The target is a lysozyme inhibitor LprI family protein from an unclassified Phenylobacterium.

Target sequence: MVARVAEPPPIPARARPSFDCRNAGTRAERMICGDDELARLDRRLDRAFDRAVSSGIPYRELRAEQDDWLQIREDAARRSSGAVASVYSQRIRELNDLAEGY

Starting minibinder: QTAYKFLKLLFEIAEEKFEELKESGKISKEEIEEFLDMIFEFYLFFYRIFRRLRRIRRRRRRRRRRRDRRRRRRRRRRRRGKRDDDD

Backbone model:
């Protein structure tokens, strides 16, 4: 006799970051891949970076700042997922401000 | 330019040193985490200041370069006009 089991709720669609999680090699990347909030923040940051690139700021300057920020993200990941979320929110605001010419 | 990188180095050294102290039993894990969180906040604060200052310097350089190019163009036009006046 097969007991009828209550149907589990559907698994919500995973928030995916802007990068392939099979290639997540750093602490921050693994943390982001396991956390829907961080994945959503990563997509927002990716869009903000693209807007800043499109605004006319020299790409080389933006890329260098972003590379430095990626190290900030790793340092935050050694503290907590909350620290990662915080540095993401701050960077998104900064990139949006840059795109607007501030 | 180096202020936040100095604080980053201090953060990395503090992590290593506190792992030694934790292993020796001289300081609790909770005390270590509280202190590291405080240092990390200072590191972030100075990093944000550094970024803001760097952007201000970049804006000044772009404005100065535009003014310099305009001055060179005007000087070239005056030199061409002066040559046209010379037969």
């Amino acid at each position: 006799m097969v007991a009828r089991v209550a149907e589990p709720p559907p698994i919500p669609a995973r928030a995916r970051p802007s990068f392939d999680c099979r290639n997540a090699g750093t602490r921050a990347e693994r943390m982001i891949c396991g956390d829907d909030e961080l994945a959503r923040l990563d997509r927002r940051l990716d869009r903000a970076f693209d807007r800043a690139v499109s605004s006319g700021i020299p790409y080389r300057e933006l890329r260098a700042e972003q590379d430095d920020w990626l190290q900030i993200r790793e340092d935050a990941a050694r503290r907590s997922s909350g620290a990662v979320a915080s540095v993401y929110s701050q960077r998104i605001r900064e990139l949006n401000d840059l795109a607007e010419g501030y | 330019q180096t202020a936040y990188k100095f604080l980053k180095l201090l953060f990395e050294i503090a992590e290593e040193k506190f792992e030694e102290l934790k292993e020796s039993g001289k300081i609790s894990k909770e005390e270590i985490e509280e202190f590291l969180d405080m240092i990390f906040e200072f590191y972030l604060f100075f990093y944000r200041i550094f970024r803001r200052l760097r952007r201000i310097r970049r804006r000044r350089r772009r404005r100065r370069r535009r003014r310099d190019r305009r001055r060179r163009r005007r000087r070239r036009r005056r030199r061409r006009g002066k040559r046209d006046d010379d037969d």

All structures here are modeled, so every effect on binding is a prediction rather than a measurement.

## Trial 1

What happens on changing the binder's lysine 26 to valine, tyrosine 43 to phenylalanine and arginine 58 to threonine?

Result: Predicted affinity is lower, and the variant cannot be placed reliably. Phe43 lacks the hydroxyl for Tyr43's hydrogen bond to target Asp75, and Thr58 lacks the charge that paired with target Glu61 and Glu65. Either loss could matter. The start remains the working design.

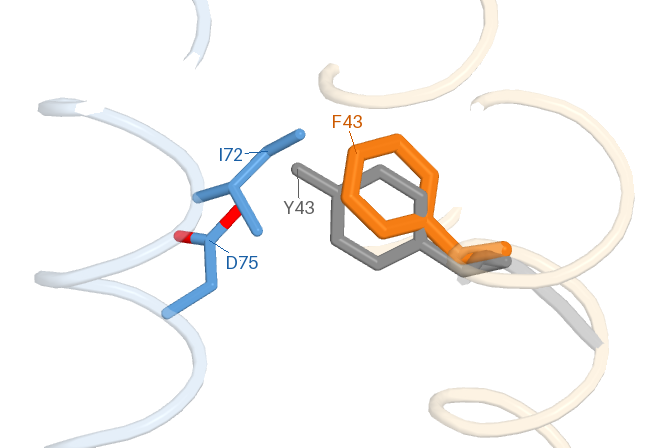
Tyrosine 43 to phenylalanine near target Ile72 and Asp75, with the old side chain gray, the new one orange and target residues blue. Here and below, any dashes link polar atoms that lie close in one sampled model; the text follows the consensus of the predictions, so the two can differ.

## Trial 2

How does the binder fare with leucine 44 to threonine and arginine 72 to leucine?

Result: It is predicted to bind better and becomes the working design. The smaller Thr44 only grazes target Val87, where leucine packed, but binder Phe40 now reaches that valine. Binder position 72 makes no lasting contact either way, and the cause of the gain is unclear.

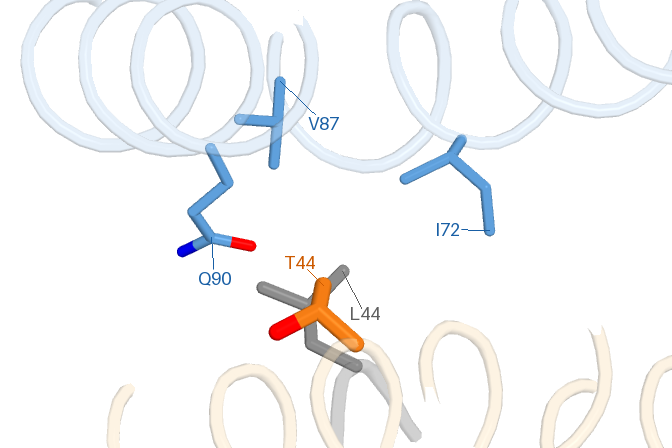
Leucine 44 to threonine beside target Ile72, Val87 and Gln90.

## Trial 3

What follows from phenylalanine 11 to histidine, glutamate 12 to leucine, arginine 54 to serine and arginine 55 to valine?

Result: Computed binding goes down. The binder shifts, and His11 loses the packing against target Arg79. Ser54 gives up a salt bridge to target Asp68, while Val55 keeps touching target Leu98 but cannot pair with Glu65 or Glu94. Short, neutral side chains probably suit this acidic patch poorly.

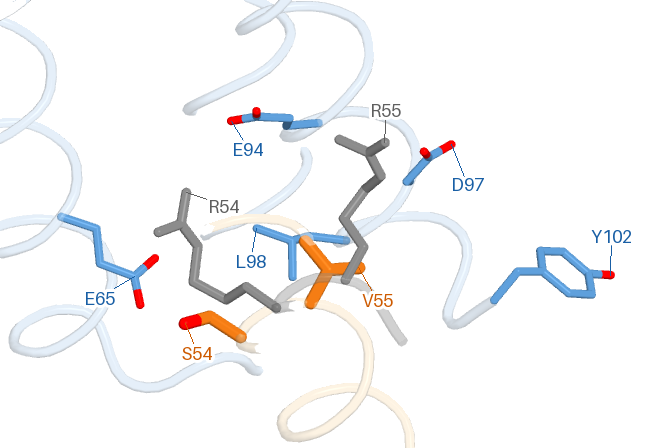
Arginine 55 to valine and arginine 54 to serine near target Glu65, Glu94 and Leu98, with the old binder laid onto the new pose.

## Trial 4

What comes of leucine 36 to phenylalanine, glutamate 41 to glutamine, arginine 51 to tyrosine and arginine 55 to lysine?

Result: The variant is far inferior by the score, with no dependable placement. Tyr51 cannot keep the salt bridge to target Glu94, and Phe36 puts a bulky ring where leucine met target Arg79. The individual effects cannot be separated.

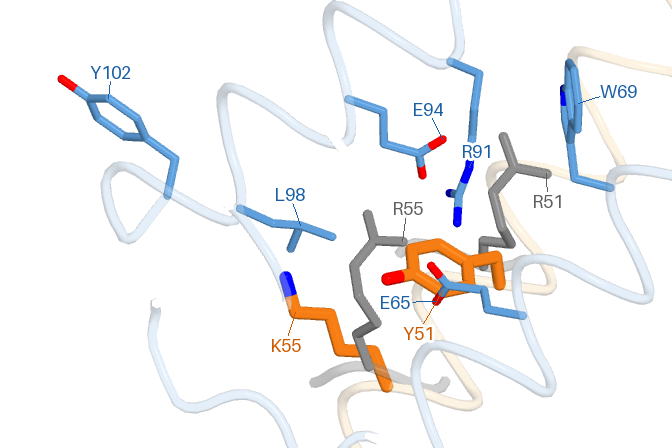
Arginine 55 to lysine and arginine 51 to tyrosine near target Glu65, Glu94 and Leu98, overlaid on the earlier pose.

## Trial 5

How do phenylalanine 40 to proline and tyrosine 43 to asparagine affect the design?

Result: Predicted affinity is much lower, and the binding geometry is uncertain. Phe40 lay against target Asp75, Ala76, Arg79 and Val87, while Tyr43 both packed and hydrogen-bonded with Asp75. Both rings are gone, and proline may also distort the binder's second helix.

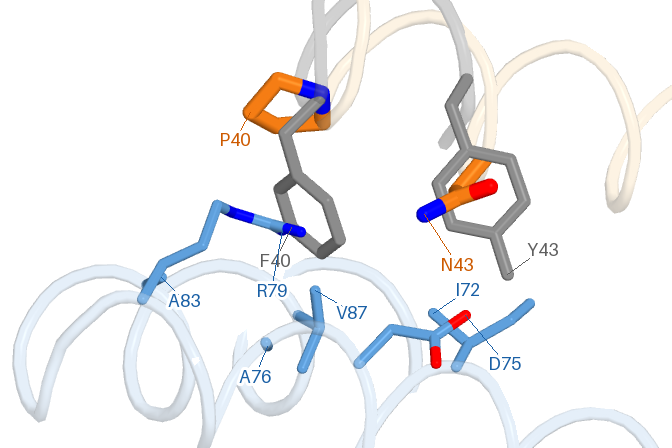
Phenylalanine 40 to proline and tyrosine 43 to asparagine near target Asp75, Ala76, Arg79 and Val87.

## Trial 6

What is the effect of arginine 48 to glutamine, arginine 51 to lysine, arginine 58 to tyrosine and arginine 62 to glutamate?

Result: The variant is predicted to bind worse. Binder Lys51 keeps the salt bridge to target Glu94, and Tyr58 still packs against target Glu61. However, Gln48 loses the hydrogen bond to target Gln90, and Glu62 loses the salt bridge to Glu61. Less positive charge facing an acidic surface is a plausible cost.

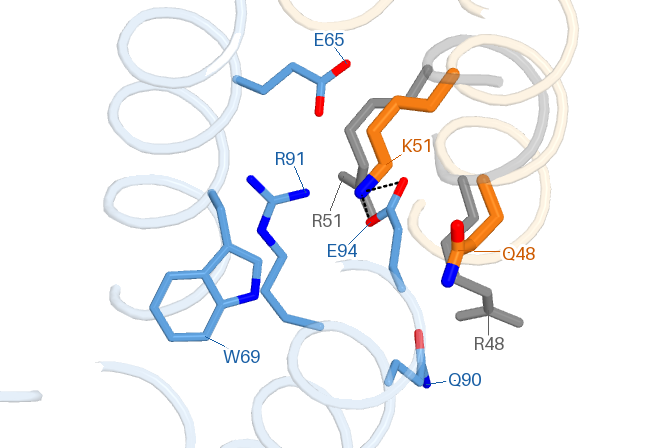
Arginine 51 to lysine and arginine 48 to glutamine beside target Glu65, Gln90 and Glu94.

## Trial 7

What happens with phenylalanine 11 to tyrosine, leucine 36 to methionine, tyrosine 43 to aspartate and arginine 54 to isoleucine?

Result: Computed binding goes down sharply, leaving no trustworthy arrangement. Asp43 would put a negative charge where tyrosine hydrogen-bonded to target Asp75, inviting repulsion. Ile54 also removes the charge that paired with target Asp68.

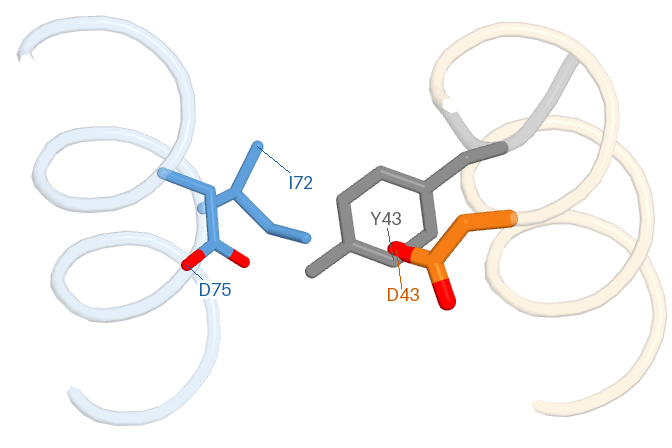
Tyrosine 43 to aspartate near target Ile72 and Asp75, overlaid on the earlier pose.

## Trial 8

What do tyrosine 4 to phenylalanine, lysine 8 to arginine and glutamate 23 to alanine do together?

Result: The variant is superior by the score and becomes the working design. In the binder's first helix, Phe4 packs against target Asp68, Gln71 and Ile72, where tyrosine met only Gln71. Arg8 keeps the salt bridge to target Asp75 and adds packing on Gln71, while position 23 stays out of contact. Broader packing may outweigh Arg8's closeness to target Arg78 and the salt bridges lost from binder Arg54 and Arg55.

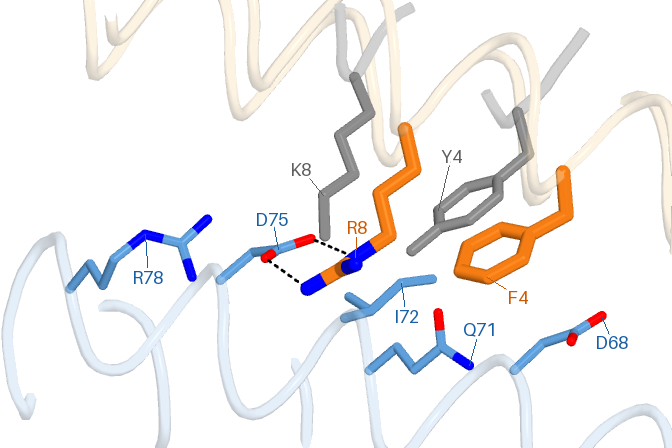
Tyrosine 4 to phenylalanine and lysine 8 to arginine beside target Asp68, Gln71, Ile72 and Asp75.

## Trial 9

How does the design respond to leucine 36 to glutamate, phenylalanine 40 to glycine, arginine 52 to valine and arginine 55 to histidine?

Result: It is predicted to bind far worse and has no reliable pose. Gly40 removes the ring that covered target Ala76 and Val87, and tends to loosen a helix. Glu36 could in principle pair with target Arg79, but the combination shows no benefit.

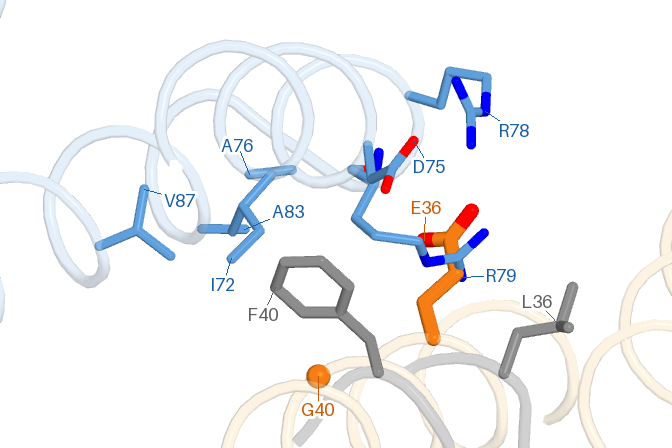
Phenylalanine 40 to glycine and leucine 36 to glutamate near target Ala76, Arg79 and Val87, overlaid on the earlier pose.

## Trial 10

What about phenylalanine 4 to tyrosine, glutamate 15 to glutamine, glutamate 33 to aspartate and leucine 36 to threonine?

Result: Predicted affinity is far lower, and the docking is unresolved. Earlier designs accommodated Tyr4, which casts suspicion on the other replacements. Gln15 lacks the charge to pair with target Arg78, while Asp33 and Thr36 shorten side chains that held target Arg79.

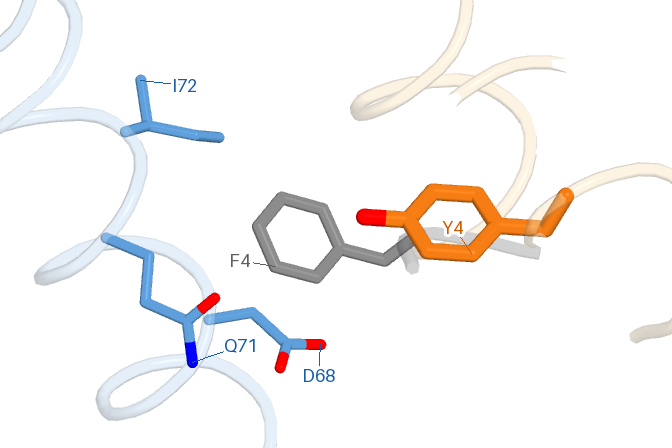
Phenylalanine 4 to tyrosine near target Asp68, Gln71 and Ile72, overlaid on the earlier pose.

## Trial 11

What follows from phenylalanine 40 to tyrosine, arginine 51 to leucine, arginine 52 to alanine and arginine 62 to leucine?

Result: Computed binding goes down steeply, and no convincing complex emerges. Leucines cannot replace the salt bridges from binder Arg51 and Arg62 to target Glu94 and Glu61. Tyr40's hydroxyl may also fit poorly near target Ala76 and Val87.

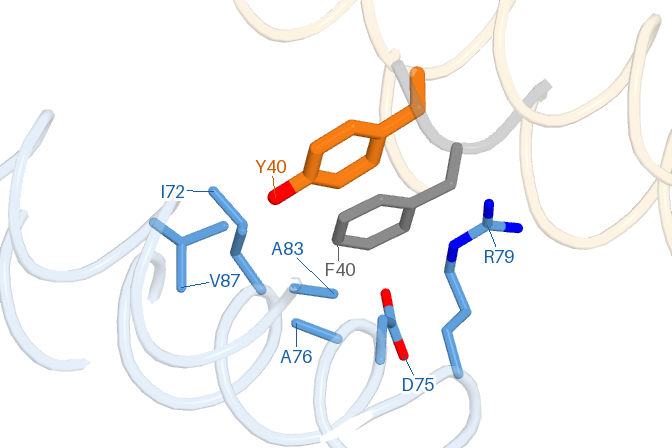
Phenylalanine 40 to tyrosine among target Asp75, Ala76, Arg79 and Val87.

## Trial 12

How do phenylalanine 4 to isoleucine, arginine 8 to tyrosine and glutamate 15 to serine play out?

Result: By the score this variant is greatly inferior, and its position is uncertain. Binder Arg8 and Glu15 matched the opposite charges of target Asp75 and Arg78. Losing both, along with Phe4's flat ring, probably leaves the first helix poorly anchored.

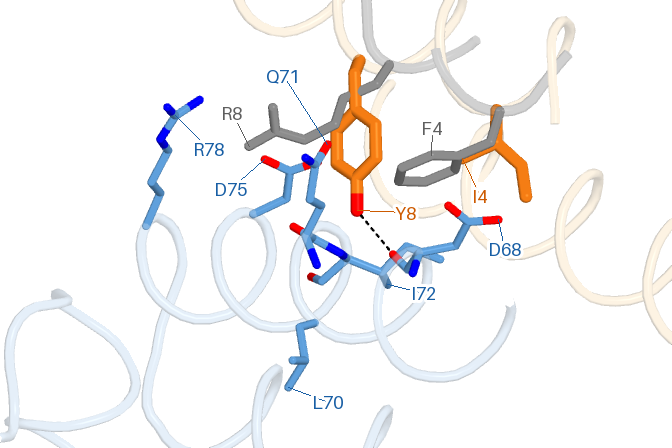
Arginine 8 to tyrosine and phenylalanine 4 to isoleucine near target Gln71, Ile72 and Asp75.

## Trial 13

What changes with the binder's arginine 55 to lysine and arginine 61 to isoleucine?

Result: Predicted affinity is lower. Lys55 still packs against target Leu98, but its salt bridge moves from target Glu65 to Asp97, and binder Arg58 takes up Glu65. Binder position 61 has no persistent partner before or after. These exchanges do not clearly explain the decline.

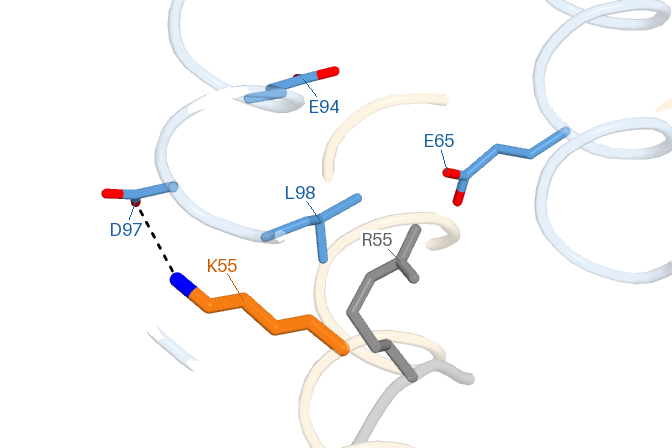
Arginine 55 to lysine beside target Glu65, Asp97 and Leu98.

## Trial 14

What comes of leucine 36 to isoleucine, arginine 51 to phenylalanine and arginine 62 to glycine?

Result: The variant is predicted to bind much worse. Ile36 still meets target Arg79, and Phe51 packs against target Glu65, Asp68 and Trp69. Yet the salt bridges from positions 51 and 62 vanish, as does binder Glu33's backbone hydrogen bond with Arg79. A ring among acidic residues seems a poor trade for polar bonds.

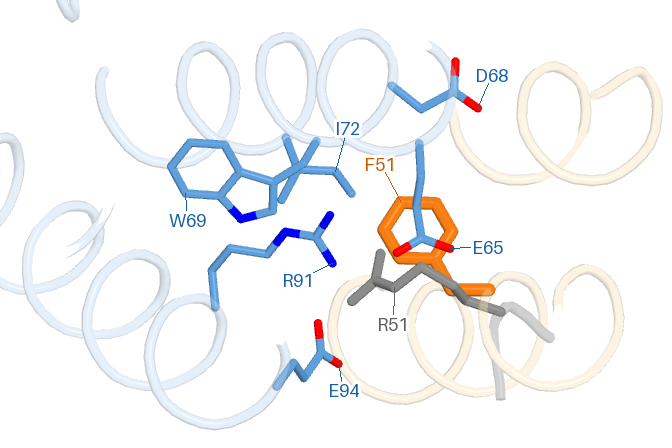
Arginine 51 to phenylalanine among target Glu65, Asp68, Trp69 and Glu94.

## Trial 15

What happens with arginine 8 to phenylalanine, phenylalanine 11 to alanine, leucine 36 to glutamine and arginine 51 to valine?

Result: Computed binding goes down greatly, with no settled placement. Target Asp75 stands to lose both its salt bridge with binder Arg8 and its packing with Phe11. Val51, meanwhile, offers target Glu94 no polar partner.

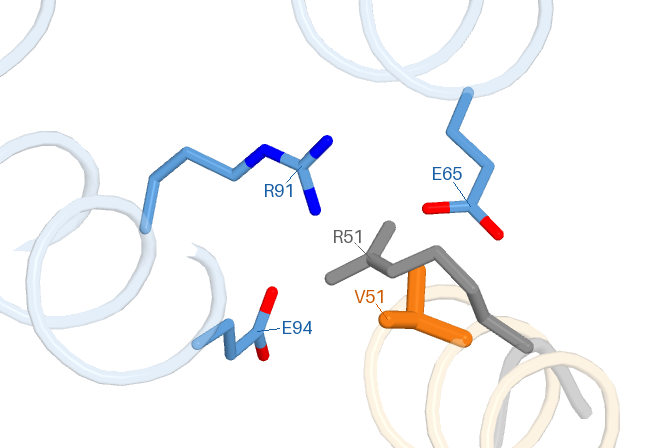
Arginine 51 to valine near target Glu65, Arg91 and Glu94.

## Trial 16

What is the effect of phenylalanine 4 to alanine and phenylalanine 11 to aspartate?

Result: The variant is far inferior by the score and cannot be positioned with confidence. Ala4 is probably too small to span target Asp68, Gln71 and Ile72, while Asp11 would bring a like charge toward target Asp75.

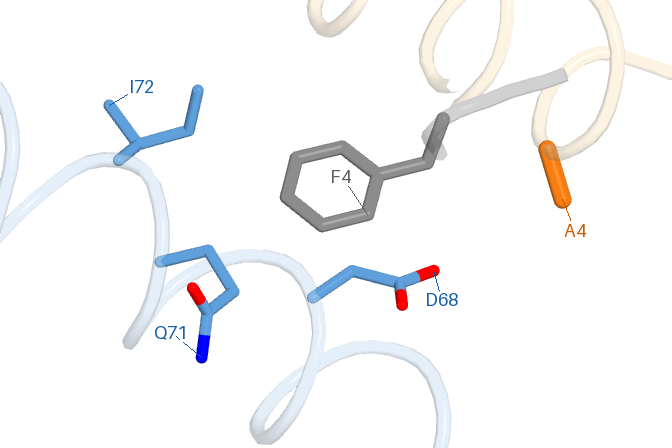
Phenylalanine 4 to alanine near target Asp68, Gln71 and Ile72.

## Trial 17

How does the binder fare with phenylalanine 4 to glutamine, phenylalanine 11 to glutamine, glutamate 15 to glutamine and leucine 36 to phenylalanine?

Result: Predicted affinity is much lower, and the pose is in doubt. Flexible, polar glutamines likely substitute poorly for the rings resting on target Ile72 and Asp75, and Gln15 cannot form the salt bridge to target Arg78.

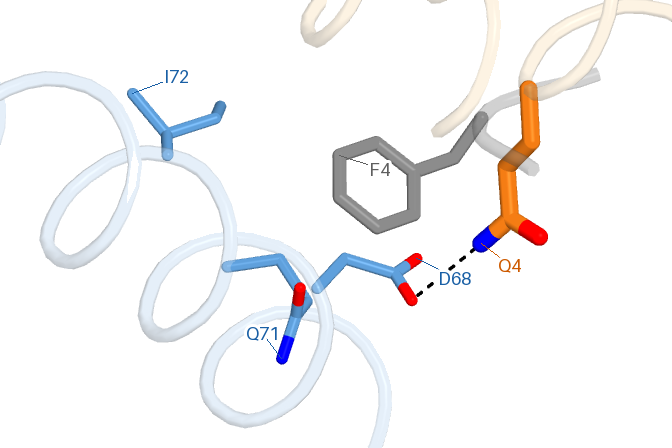
Phenylalanine 4 to glutamine near target Asp68, Gln71 and Ile72.

## Trial 18

What do tyrosine 43 to arginine and arginine 62 to histidine do?

Result: The design is predicted to bind far worse, without a credible docking. Arg43 could complement target Asp75 in charge, but may not reproduce tyrosine's combination of ring and hydroxyl. His62, mostly neutral, is also a doubtful partner for target Glu61.

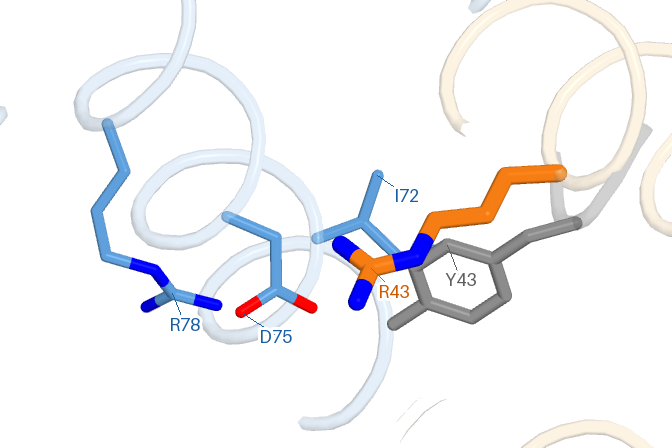
Tyrosine 43 to arginine near target Ile72, Asp75 and Arg78, overlaid on the earlier pose.

## Trial 19

What follows from the binder's threonine 44 to leucine, phenylalanine 50 to isoleucine, arginine 51 to asparagine and arginine 75 to methionine?

Result: Computed binding goes up greatly, and this becomes the working design. The restored Leu44 packs against target Ile72 and Val87, where threonine only brushed Ile72. Asn51 hydrogen-bonds to target Glu94 without placing a positive charge beside target Arg91. Binder Tyr47 gains target Trp69, and Arg54 regains its salt bridge to target Asp68. Binder positions 50 and 75 remain out of steady contact. Fuller packing and reduced repulsion may both help, but no replacement is isolated.

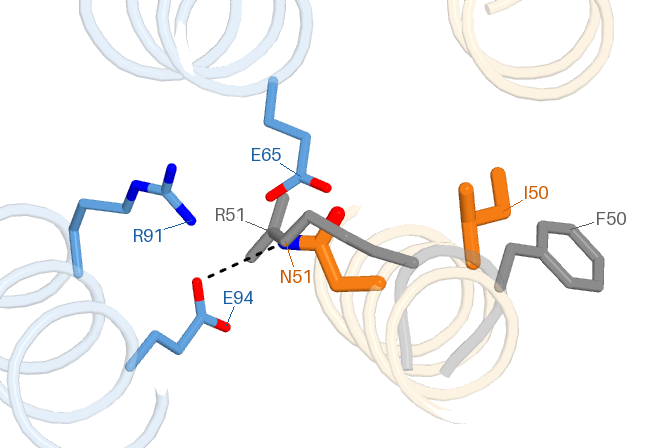
Arginine 51 to asparagine and phenylalanine 50 to isoleucine, with target Glu65, Arg91 and Glu94.

## What the predictions favor

The best design carries forward trials 2, 8 and 19, with position 44 back to leucine. Its modeled interface is confident, and its predicted affinity is far higher than the start's.

Final sequence: QTAFKFLRLLFEIAEEKFEELKASGKISKEEIEEFLDMIFEFYLFFYRIINRLRRIRRRRRRRRRRRDRRRLRRMRRRRRGKRDDDD

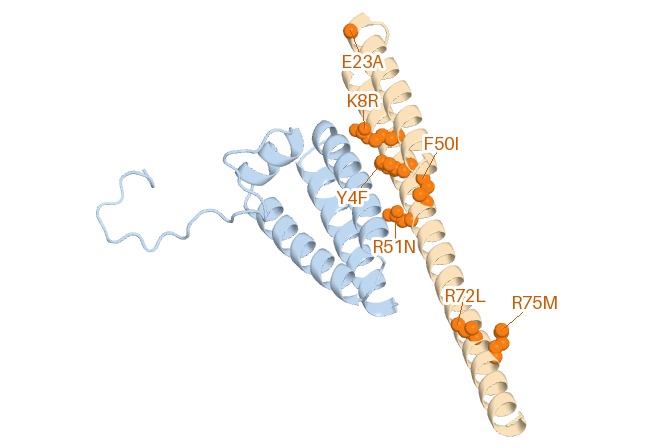
The final complex, with the target pale blue, the binder pale orange and side chains that differ from the start as orange spheres.

The predictions favor a packed core along the target helix bearing Ile72, Asp75 and Arg79. The binder supplies rings at Phe4, Phe11, Phe40, Tyr43 and Tyr47, supported by Leu36 and Leu44, with Tyr43 also hydrogen-bonding to Asp75.

Around that core, charges should match locally. Binder Glu15, Glu33 and Asp37 face target Arg78 and Arg79, while binder Arg8, Arg54, Arg58 and Arg61 pair with target Asp75, Asp68, Glu65 and Glu61. Between target Arg91 and Glu94, binder position 51 appears to suit a small, neutral hydrogen-bonding side chain.

Because replacements came in groups, the cautions are inferences. Avoid removing the core rings, putting proline or glycine at 40, placing acids at 11 or 43, making 51 hydrophobic, or stripping the charges that hold the interface's edges.